User: The target is an alpha/beta hydrolase family protein from Myxococcota, possibly a single domain of it: MPRLLVVPRWAGTPRSDYYPWLVDALAAAPGRPLDPVVVADLPNPGTPRLDTWPPAIARLLGDDPAVLQDTFVLGHSVGCQAALHALAALPAGARVAGMLAVAGWWTVDEPWPTILPWQDNLPDLERVRAAVPRLTVLLTDGDPFTRDYHANAALWRGRLGAEVEVVPGARHFNAAQEPAVLAALLRLASA

The starting design is a 64-residue minibinder: MINIKKVKNFTDYLEFFQEVFPGNEEKIFEALMAYFDLRSAGLKPSSEEFQQKIQEKINELLKQ

Predicted complex (target, then binder):
Amino acid sequence: MPRLLVVPRWAGTPRSDYYPWLVDALAAAPGRPLDPVVVADLPNPGTPRLDTWPPAIARLLGDDPAVLQDTFVLGHSVGCQAALHALAALPAGARVAGMLAVAGWWTVDEPWPTILPWQDNLPDLERVRAAVPRLTVLLTDGDPFTRDYHANAALWRGRLGAEVEVVPGARHFNAAQEPAVLAALLRLASA
Amino acid sequence: MINIKKVKNFTDYLEFFQEVFPGNEEKIFEALMAYFDLRSAGLKPSSEEFQQKIQEKINELLKQ
């Protein structure tokens, strides 16, 4: 059974947003399509750094190719970028089963000092493409951080060949339940 | 209370939120969501209306 690693958004913890609900919903899903489900508890959630979050994610991923091939990754907001950096750093030839990027961005409308390094330091895209054979991105119109999703959708498609899905009215995907996230994740895991 | 002479831009508001909610990153995040909602509506951070609406959100979060 493949495992799921969830990488939270800025200031996120395992108890934030939809994460606890998602864990419960996957445990109750027929056939338990993802087991175990781990939501990363990353250092200093209010100050995600290039030198702390990707190495922590890499430690959770491990380096066993058989385990990695049975791994799905869910990133949320800056967690998408942190996950991409960790995936780019996997040993050559390593790959995960797939990734879902929720509210993922390459740019935000008004970046601040905590966010700027993530915009200014791209992961190694060739390494990401090799490590992530299947990538779905969920965006919404009117996200407070990225009001117009079209620019980021184009970057996701152009840089990584992602399948971009638009979820109406999701804001930054911060609800206690996010059915669109669960549905997209189950589609990704069943393909 | 927000002091209009001391909060003019995003950095000032972030520092203010961190002072009001020390160590409570969840409430800081919610305050930032309100900040960016007002920016999306075209309000300037230094304006009295912006500061009033942020103060209303802060007061709401303090009651939780």
């Amino acid at each position: 059974m493949p495992r799921l690693l969830v990488v939270p958004r800025w200031a996120g913890t395992p108890r934030s947003d939809y994460y606890p609900w998602l864990v419960d919903a996957l445990a109750a899903a027929p056939g338990r399509p993802l087991d175990p489900v781990v939501v990363a508890d990353l250092p200093n959630p209010g100050t995600p750094r290039l030198d702390t979050w990707p190495p922590a994610i890499a430690r959770l991923l491990g380096d066993d190719p058989a385990v990695l091939q049975d791994t799905f990754v869910l990133g949320h907001s800056v967690g998408c970028q942190a996950a991409l950096h960790a995936l780019a750093a996997l040993p050559a030839g390593a790959r995960v089963a797939g990734m879902l990027a929720v509210a993922g961005w390459w740019t935000v409308d008004e970046p601040w000092p905590t966010i700027l390094p993530w915009q200014d330091n791209l992961p190694d895209l060739e390494r990401v493409r090799a490590a992530v054979p299947r990538l779905t991105v969920l965006l919404t119109d009117g996200d407070p951080f990225t009001r117009d999703y079209h620019a980021n959708a184009a970057l996701w498609r152009g840089r990584l060949g992602a399948e971009v899905e638009v979820v109406p009215g999701a804001r930054h995907f911060n609800a206690a339940q996010e059915p669109a996230v669960l549905a997209a994740l189950l589609r990704l895991a069943s393909a | 209370m927000i002091n209009i002479k001391k909060v003019k831009n995003f950095t000032d508001y972030l520092e203010f939120f961190q002072e009001v909610f020390p160590g409570n990153e969840e409430k800081i995040f919610e305050a930032l969501m309100a900040y960016f909602d007002l920016r999306s509506a075209g309000l300037k951070p230094s304006s009295e209306e912006f500061q009033q609406k942020i103060q209303e959100k802060i007061n709401e979060l303090l009651k939780q």

Where do they meet?

Model: On a patch of target loops. The binder's second helix lies across the target's Trp10, Pro144 and Phe145, with the charged Glu110, Arg147 and Arg171 nearby, while its first helix reaches the target's Trp112. Every structure and binding effect described here is computed, not measured.

User: What does swapping Phe16 to Leu in the first helix do?

Model: It is predicted to be tolerated, with little change. Neither side chain keeps a steady contact with the target, so the interface seems indifferent to the ring. The starting sequence remains the working design.

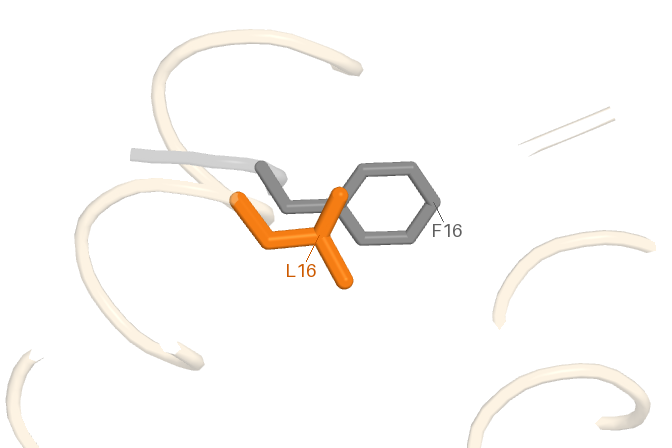
Phe16 to Leu, with no target residue near enough to draw; close-ups show old side chains in gray, new ones in orange and target residues in blue. The close-ups each come from a single predicted structure, whose polar contacts are dashed; the description keeps to bonds found in a majority of the models.

User: And Phe29 to Tyr, in the second helix?

Model: This is predicted to be tolerated, with no real gain. Phe29 rests against the target's Arg9, Trp10, Phe145 and Asn174. Tyrosine adds a hydrogen bond to Asn174 but loses Phe145, perhaps an even trade. The binder's Tyr35 also gains a hydrogen bond to the target's Glu110. Phe29 stays.

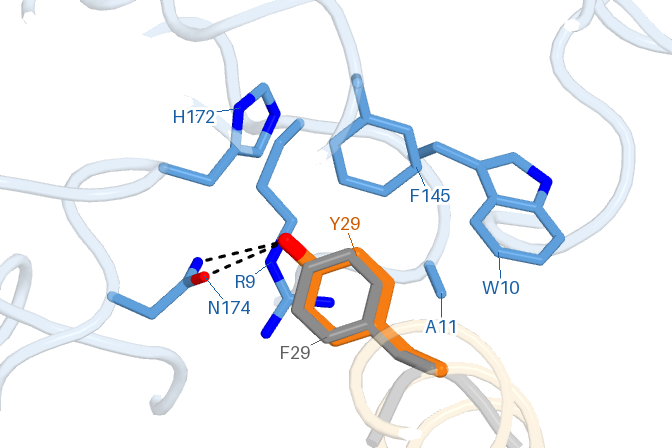
Phe29 to Tyr among the target's Arg9, Trp10, Phe145 and Asn174.

User: What about Met33 to Leu, one turn along?

Model: The swap is predicted to be tolerated, leaving things about level. Methionine touches the target's Pro144, Phe145 and His172. The shorter leucine gives up His172 but keeps the nonpolar partners, which may be what matters. It is not carried forward here.

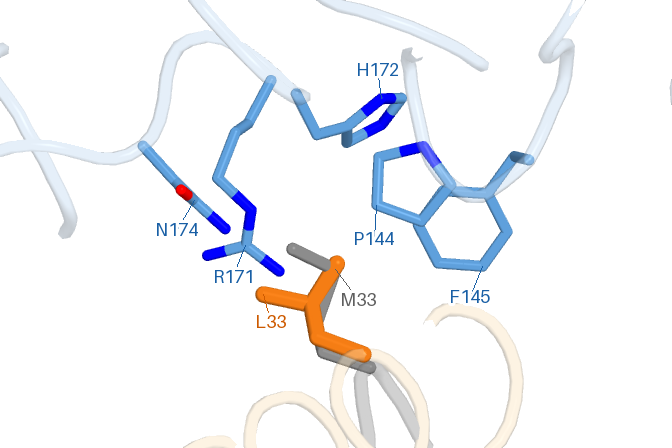
Met33 to Leu beside the target's Pro144, Phe145 and His172.

User: Suppose Phe29 goes to Asp and Asp37 to Trp, both in the second helix.

Model: That pair is predicted to be damaging, and the binder can no longer be placed reliably. Aspartate would bring charge to a spot bordered by the target's Trp10 and Phe145, while tryptophan cannot maintain the salt bridge to its Arg171. Either could be responsible, and both are dropped.

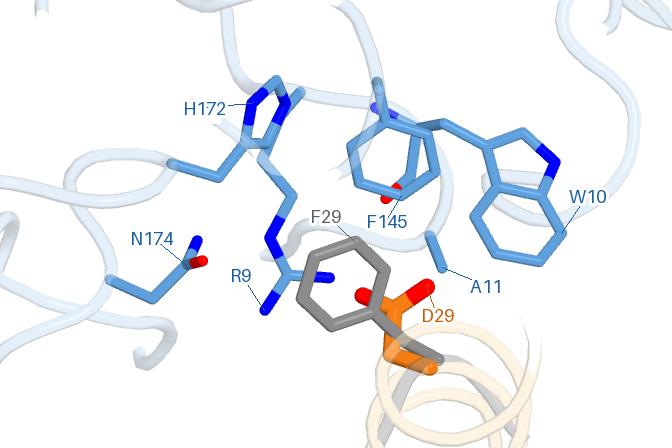
Phe29 to Asp, laid onto the earlier design's pose, near the target's Arg9, Trp10 and Phe145.

User: How does Ser40 to Lys fare, further down that helix?

Model: It is predicted to be tolerated, without advantage. Serine sits against the target's Arg147, whereas lysine hydrogen-bonds to the backbone of its Asp141. The binder's Leu32 also picks up the target's Trp112. These shifts apparently balance, and Ser40 stays.

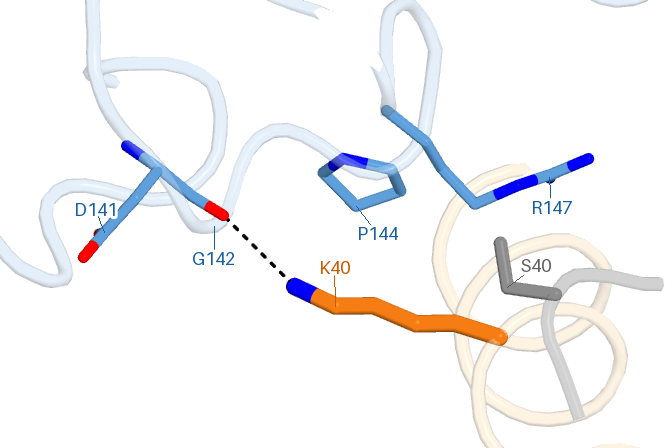
Ser40 to Lys near the target's Asp141 and Arg147.

User: And Glu26 to Arg, early in the second helix?

Model: The reversal of charge is predicted to be damaging, leaving the binder's position uncertain. Glu26 only grazes the target's Ser16, so direct contacts do not explain this. A less favorable charge distribution is one possibility. The working design keeps Glu26.

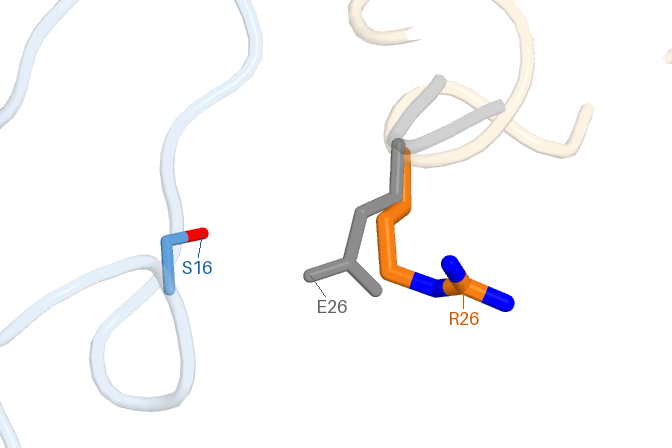
Glu26 to Arg beside the target's Ser16.

User: What happens with Phe36 to Ala, in the same helix?

Model: This swap is predicted to be advantageous. Phenylalanine touches the target's Glu110, Trp112, Pro144 and Phe145. Alanine retains only Pro144 and Phe145, but the binder's Leu32 now reaches Trp112. The ring may have been crowding the interface, with a methyl group letting the helix settle better. Ala36 enters the working design.

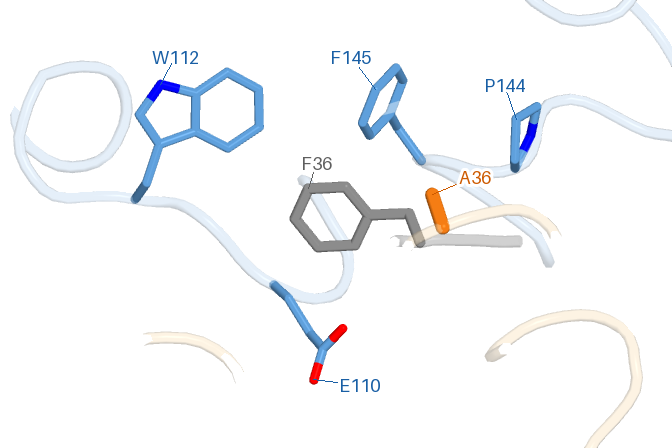
Phe36 to Ala among the target's Glu110, Trp112, Pro144 and Phe145.

User: What about Arg39 to Tyr, a turn later?

Model: It is predicted to be damaging. Arginine forms a salt bridge with the target's Glu110, while the neutral tyrosine leans against the target's Arg147. That contact seems a poor substitute for the charge pair, so Arg39 stays.

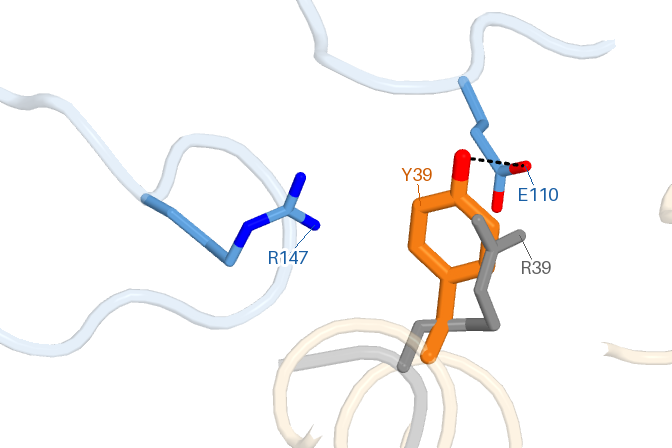
Arg39 to Tyr with the target's Glu110 and Arg147.

User: Now take Glu25 to Asn, Phe29 to Trp and Ser40 to Asp together, along the second helix.

Model: The combination is predicted to be damaging. Asn25 keeps the target's Ala11 but loses Gly46, Trp29 adds the target's His172, and Asp40 forms a salt bridge with its Arg147. Meanwhile the binder's Leu32 loses the target's Trp112, and its Arg39 comes near the like-charged Arg147. The new contacts may come at the cost of overall fit, though no single swap can be blamed. None is kept.

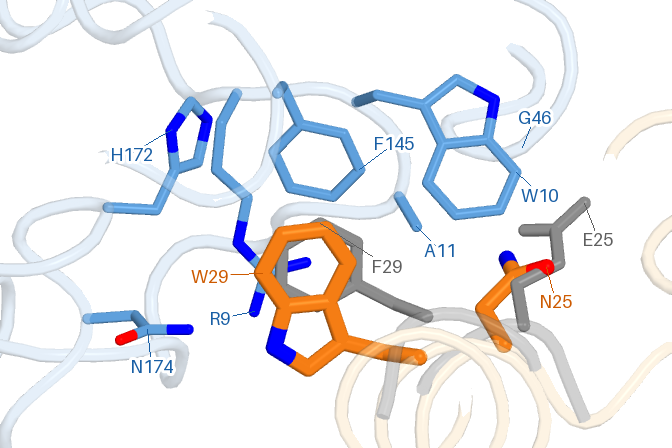
Phe29 to Trp and Glu25 to Asn near the target's Trp10, Ala11, Gly46 and His172.

User: And Ile2 to Ala, in the loop at the binder's start?

Model: This is predicted to be tolerated, changing little. Neither residue holds a contact with the target. Elsewhere, the binder's Phe10 meets the target's Glu110 and its Arg39 nears the target's Arg147, with no net benefit. Ile2 stays.

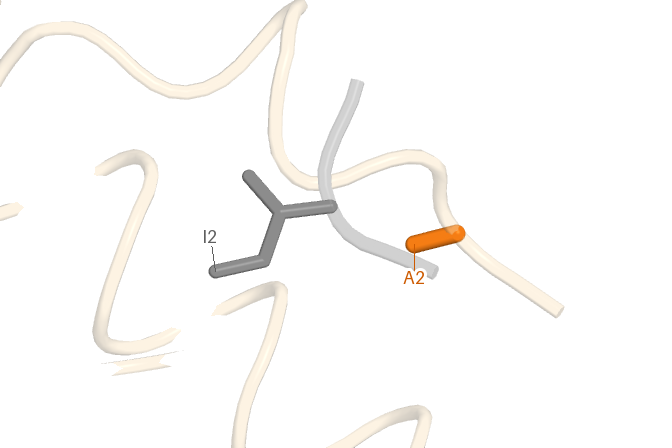
Ile2 to Ala, with the old binder laid onto the new pose and no target residue close enough to draw.

User: How about Ile28 to Val with Phe29 to Ile, neighbors in the second helix?

Model: They are predicted to be severely damaging, and no dependable binding arrangement emerges. Both original residues lie against the target's Trp10, and Phe29 also meets its Arg9, Phe145 and Asn174. Smaller branched side chains probably cannot cover that surface, although their separate effects are unknown. Both are discarded.

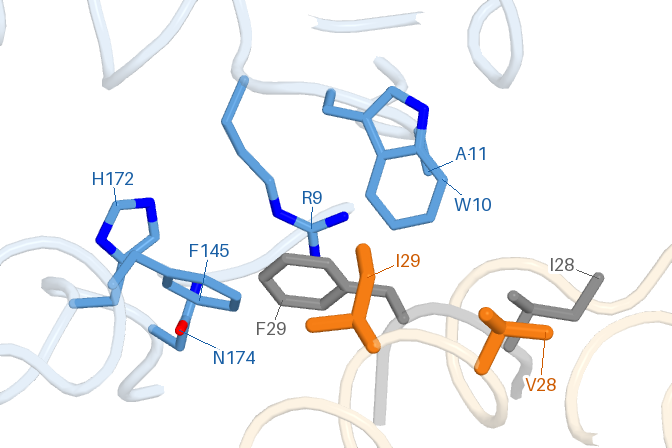
Phe29 to Ile and Ile28 to Val around the target's Arg9, Trp10 and Phe145.

User: Back in the first helix, what does Leu14 to Phe do?

Model: It is predicted to be advantageous. Both side chains touch the target's Trp112 and Pro113, but a broad, flat ring plausibly fits those rings better. The binder's Phe10 also gains the target's Glu110, and its Arg39 nears the target's Arg147, shifts seen earlier without benefit. Phe14 joins the working design.

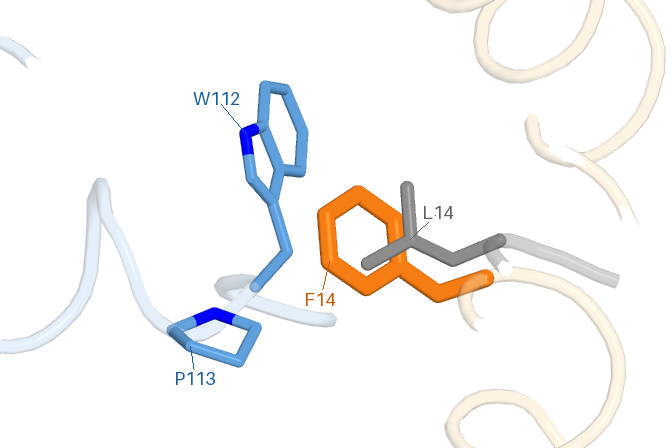
Leu14 to Phe against the target's Trp112 and Pro113.

User: And if that Phe14 goes to Met?

Model: That is predicted to be damaging. Methionine keeps the target's Trp112 but loses Pro113. Since phenylalanine also outdoes leucine, this spot seems to favor an aromatic face over a merely greasy chain. Phe14 stays.

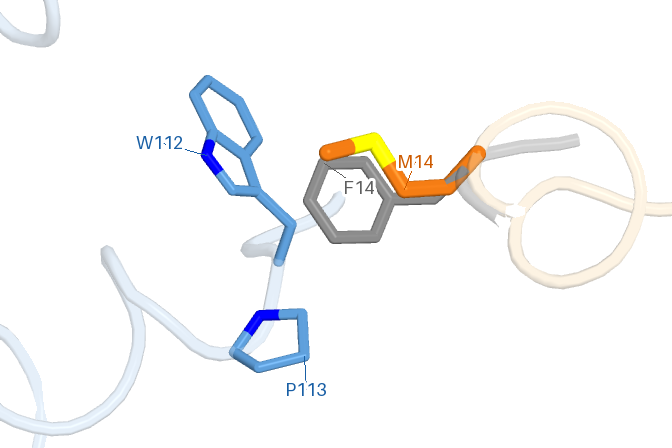
Phe14 to Met beside the target's Trp112 and Pro113.

User: What about Met33 to Leu again, now with Asp37 to Glu?

Model: Together they are predicted to be advantageous. Leu33 keeps the target's Pro144 and Phe145 and releases His172, which the binder's Phe29 picks up. The longer Glu37 preserves the salt bridge to the target's Arg171 while also resting against Pro144. Leu33 alone was neutral in an earlier background, which hints at a role for glutamate without isolating it. Both are carried forward.

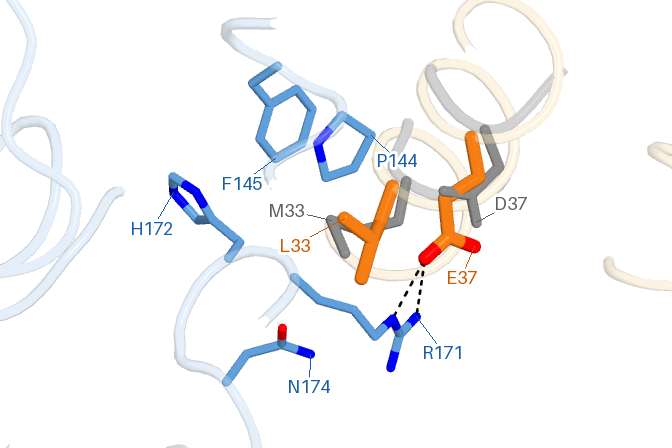
Met33 to Leu and Asp37 to Glu near the target's Pro144, Phe145, Arg171 and His172.

User: Consider Val7 to Leu in the opening loop, plus Glu25 to Pro and Ser40 to Ala in the second helix.

Model: This set is predicted to be advantageous. Position 7 has no steady target contact either way. Pro25 gives up a hydrogen bond to the backbone of the target's Gly46 but nestles against Ala11 and Gly46, and proline often suits a helix's first turn. Ala40 keeps the target's Arg147 and adds Pro144. Snug nonpolar contact may explain the gain, but the credit cannot be divided. All three enter the working design.

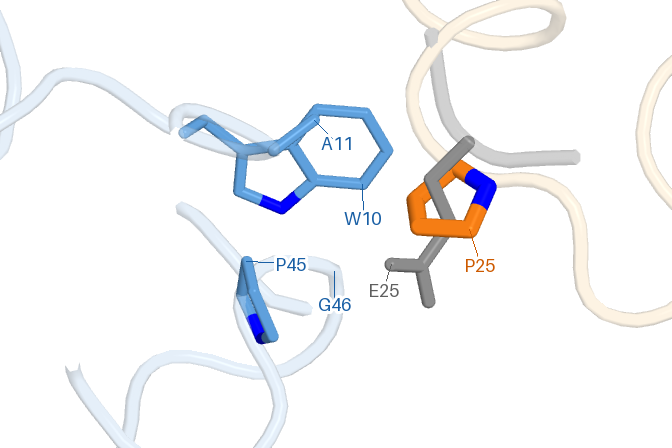
Glu25 to Pro beside the target's Ala11 and Gly46.

User: What does Phe29 to Val do by itself?

Model: It is predicted to be severely damaging. Valine touches the target's Trp10 and Ala11 but loses Arg9, Phe145 and His172. The binder's Pro25 gains Trp10 while its Leu32 loses it. With tyrosine tolerated here, this suggests the position needs a ring's reach and breadth. Phe29 stays.

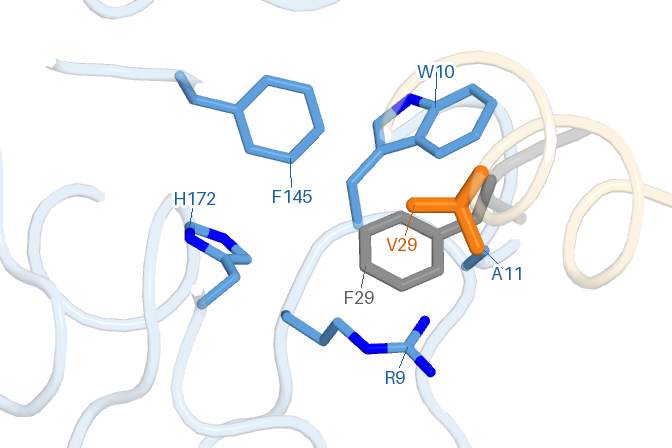
Phe29 to Val among the target's Arg9, Trp10, Ala11, Phe145 and His172.

User: And Leu33 to Trp with Tyr35 to Val, in the same helix?

Model: The pair is predicted to be severely damaging. Trp33 extends to the target's Arg171, His172 and Asn174, while Val35 loses tyrosine's hydrogen bond and contact with the target's Glu110. Despite new contacts from the first helix, the binder's Phe29, Leu32 and Glu37 lose the target's His172, Phe145 and Pro144, respectively. Crowding, the lost bond or both could be responsible. Neither swap is kept.

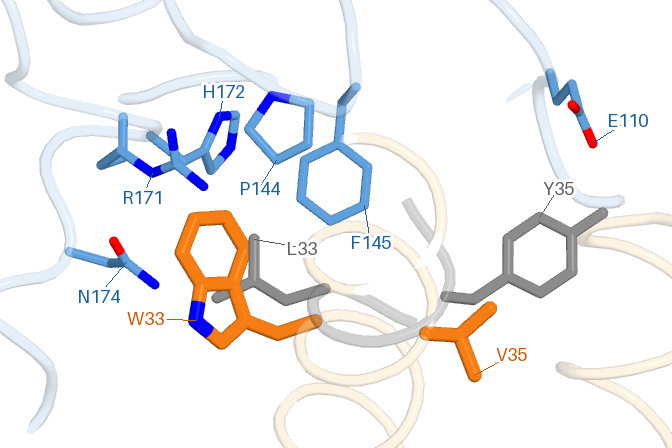
Leu33 to Trp and Tyr35 to Val near the target's Glu110, Pro144, Arg171 and His172.

User: Which design is best overall?

Model: The working design, carrying Leu7, Phe14, Pro25, Leu33, Ala36, Glu37 and Ala40. It is predicted to be far better than the start, with a confidently modelled interface.

Its sequence is: MINIKKLKNFTDYFEFFQEVFPGNPEKIFEALLAYAELRAAGLKPSSEEFQQKIQEKINELLKQ

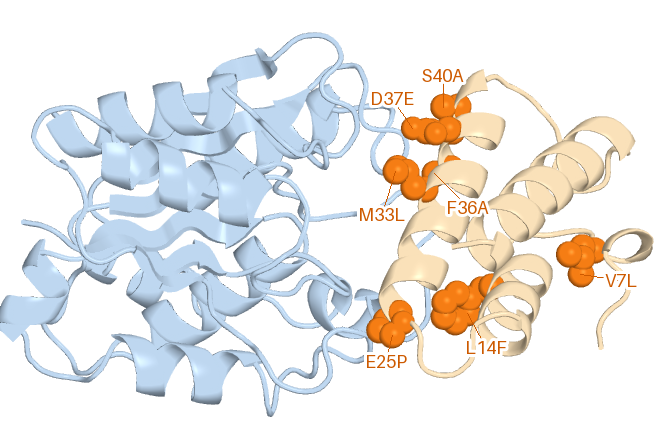
The whole final complex, with the target in pale blue, the binder in pale orange and side chains that differ from the start as orange spheres.

User: So what does this target want from a binder?

Model: The predictions favor aromatic rings at two binder positions: Phe29 against the target's Arg9, Trp10, Phe145 and His172, and Phe14 against its Trp112 and Pro113. The binder's Phe10, Ile28 and Leu32 extend the nonpolar cover over those tryptophans.

Near the target's Pro144 and Phe145, they favor modest side chains, with alanine at binder position 36 and leucine or methionine at 33. Ala40 and Pro25 fit well too, though their support comes from a combined variant. Around this core, the favored design pairs the binder's Glu37 with the target's Arg171, and the binder's Arg39 and Tyr35 with the target's Glu110.

The predictions argue against shrinking binder position 29, giving up the ring at 14, restoring bulk at 36, breaking the salt bridge at 39 or putting arginine at 26. Variants containing tryptophan at 29, 33 or 37 also fare poorly, though always alongside other swaps. A well-fitted side chain appears to matter more here than one that simply touches more of the target.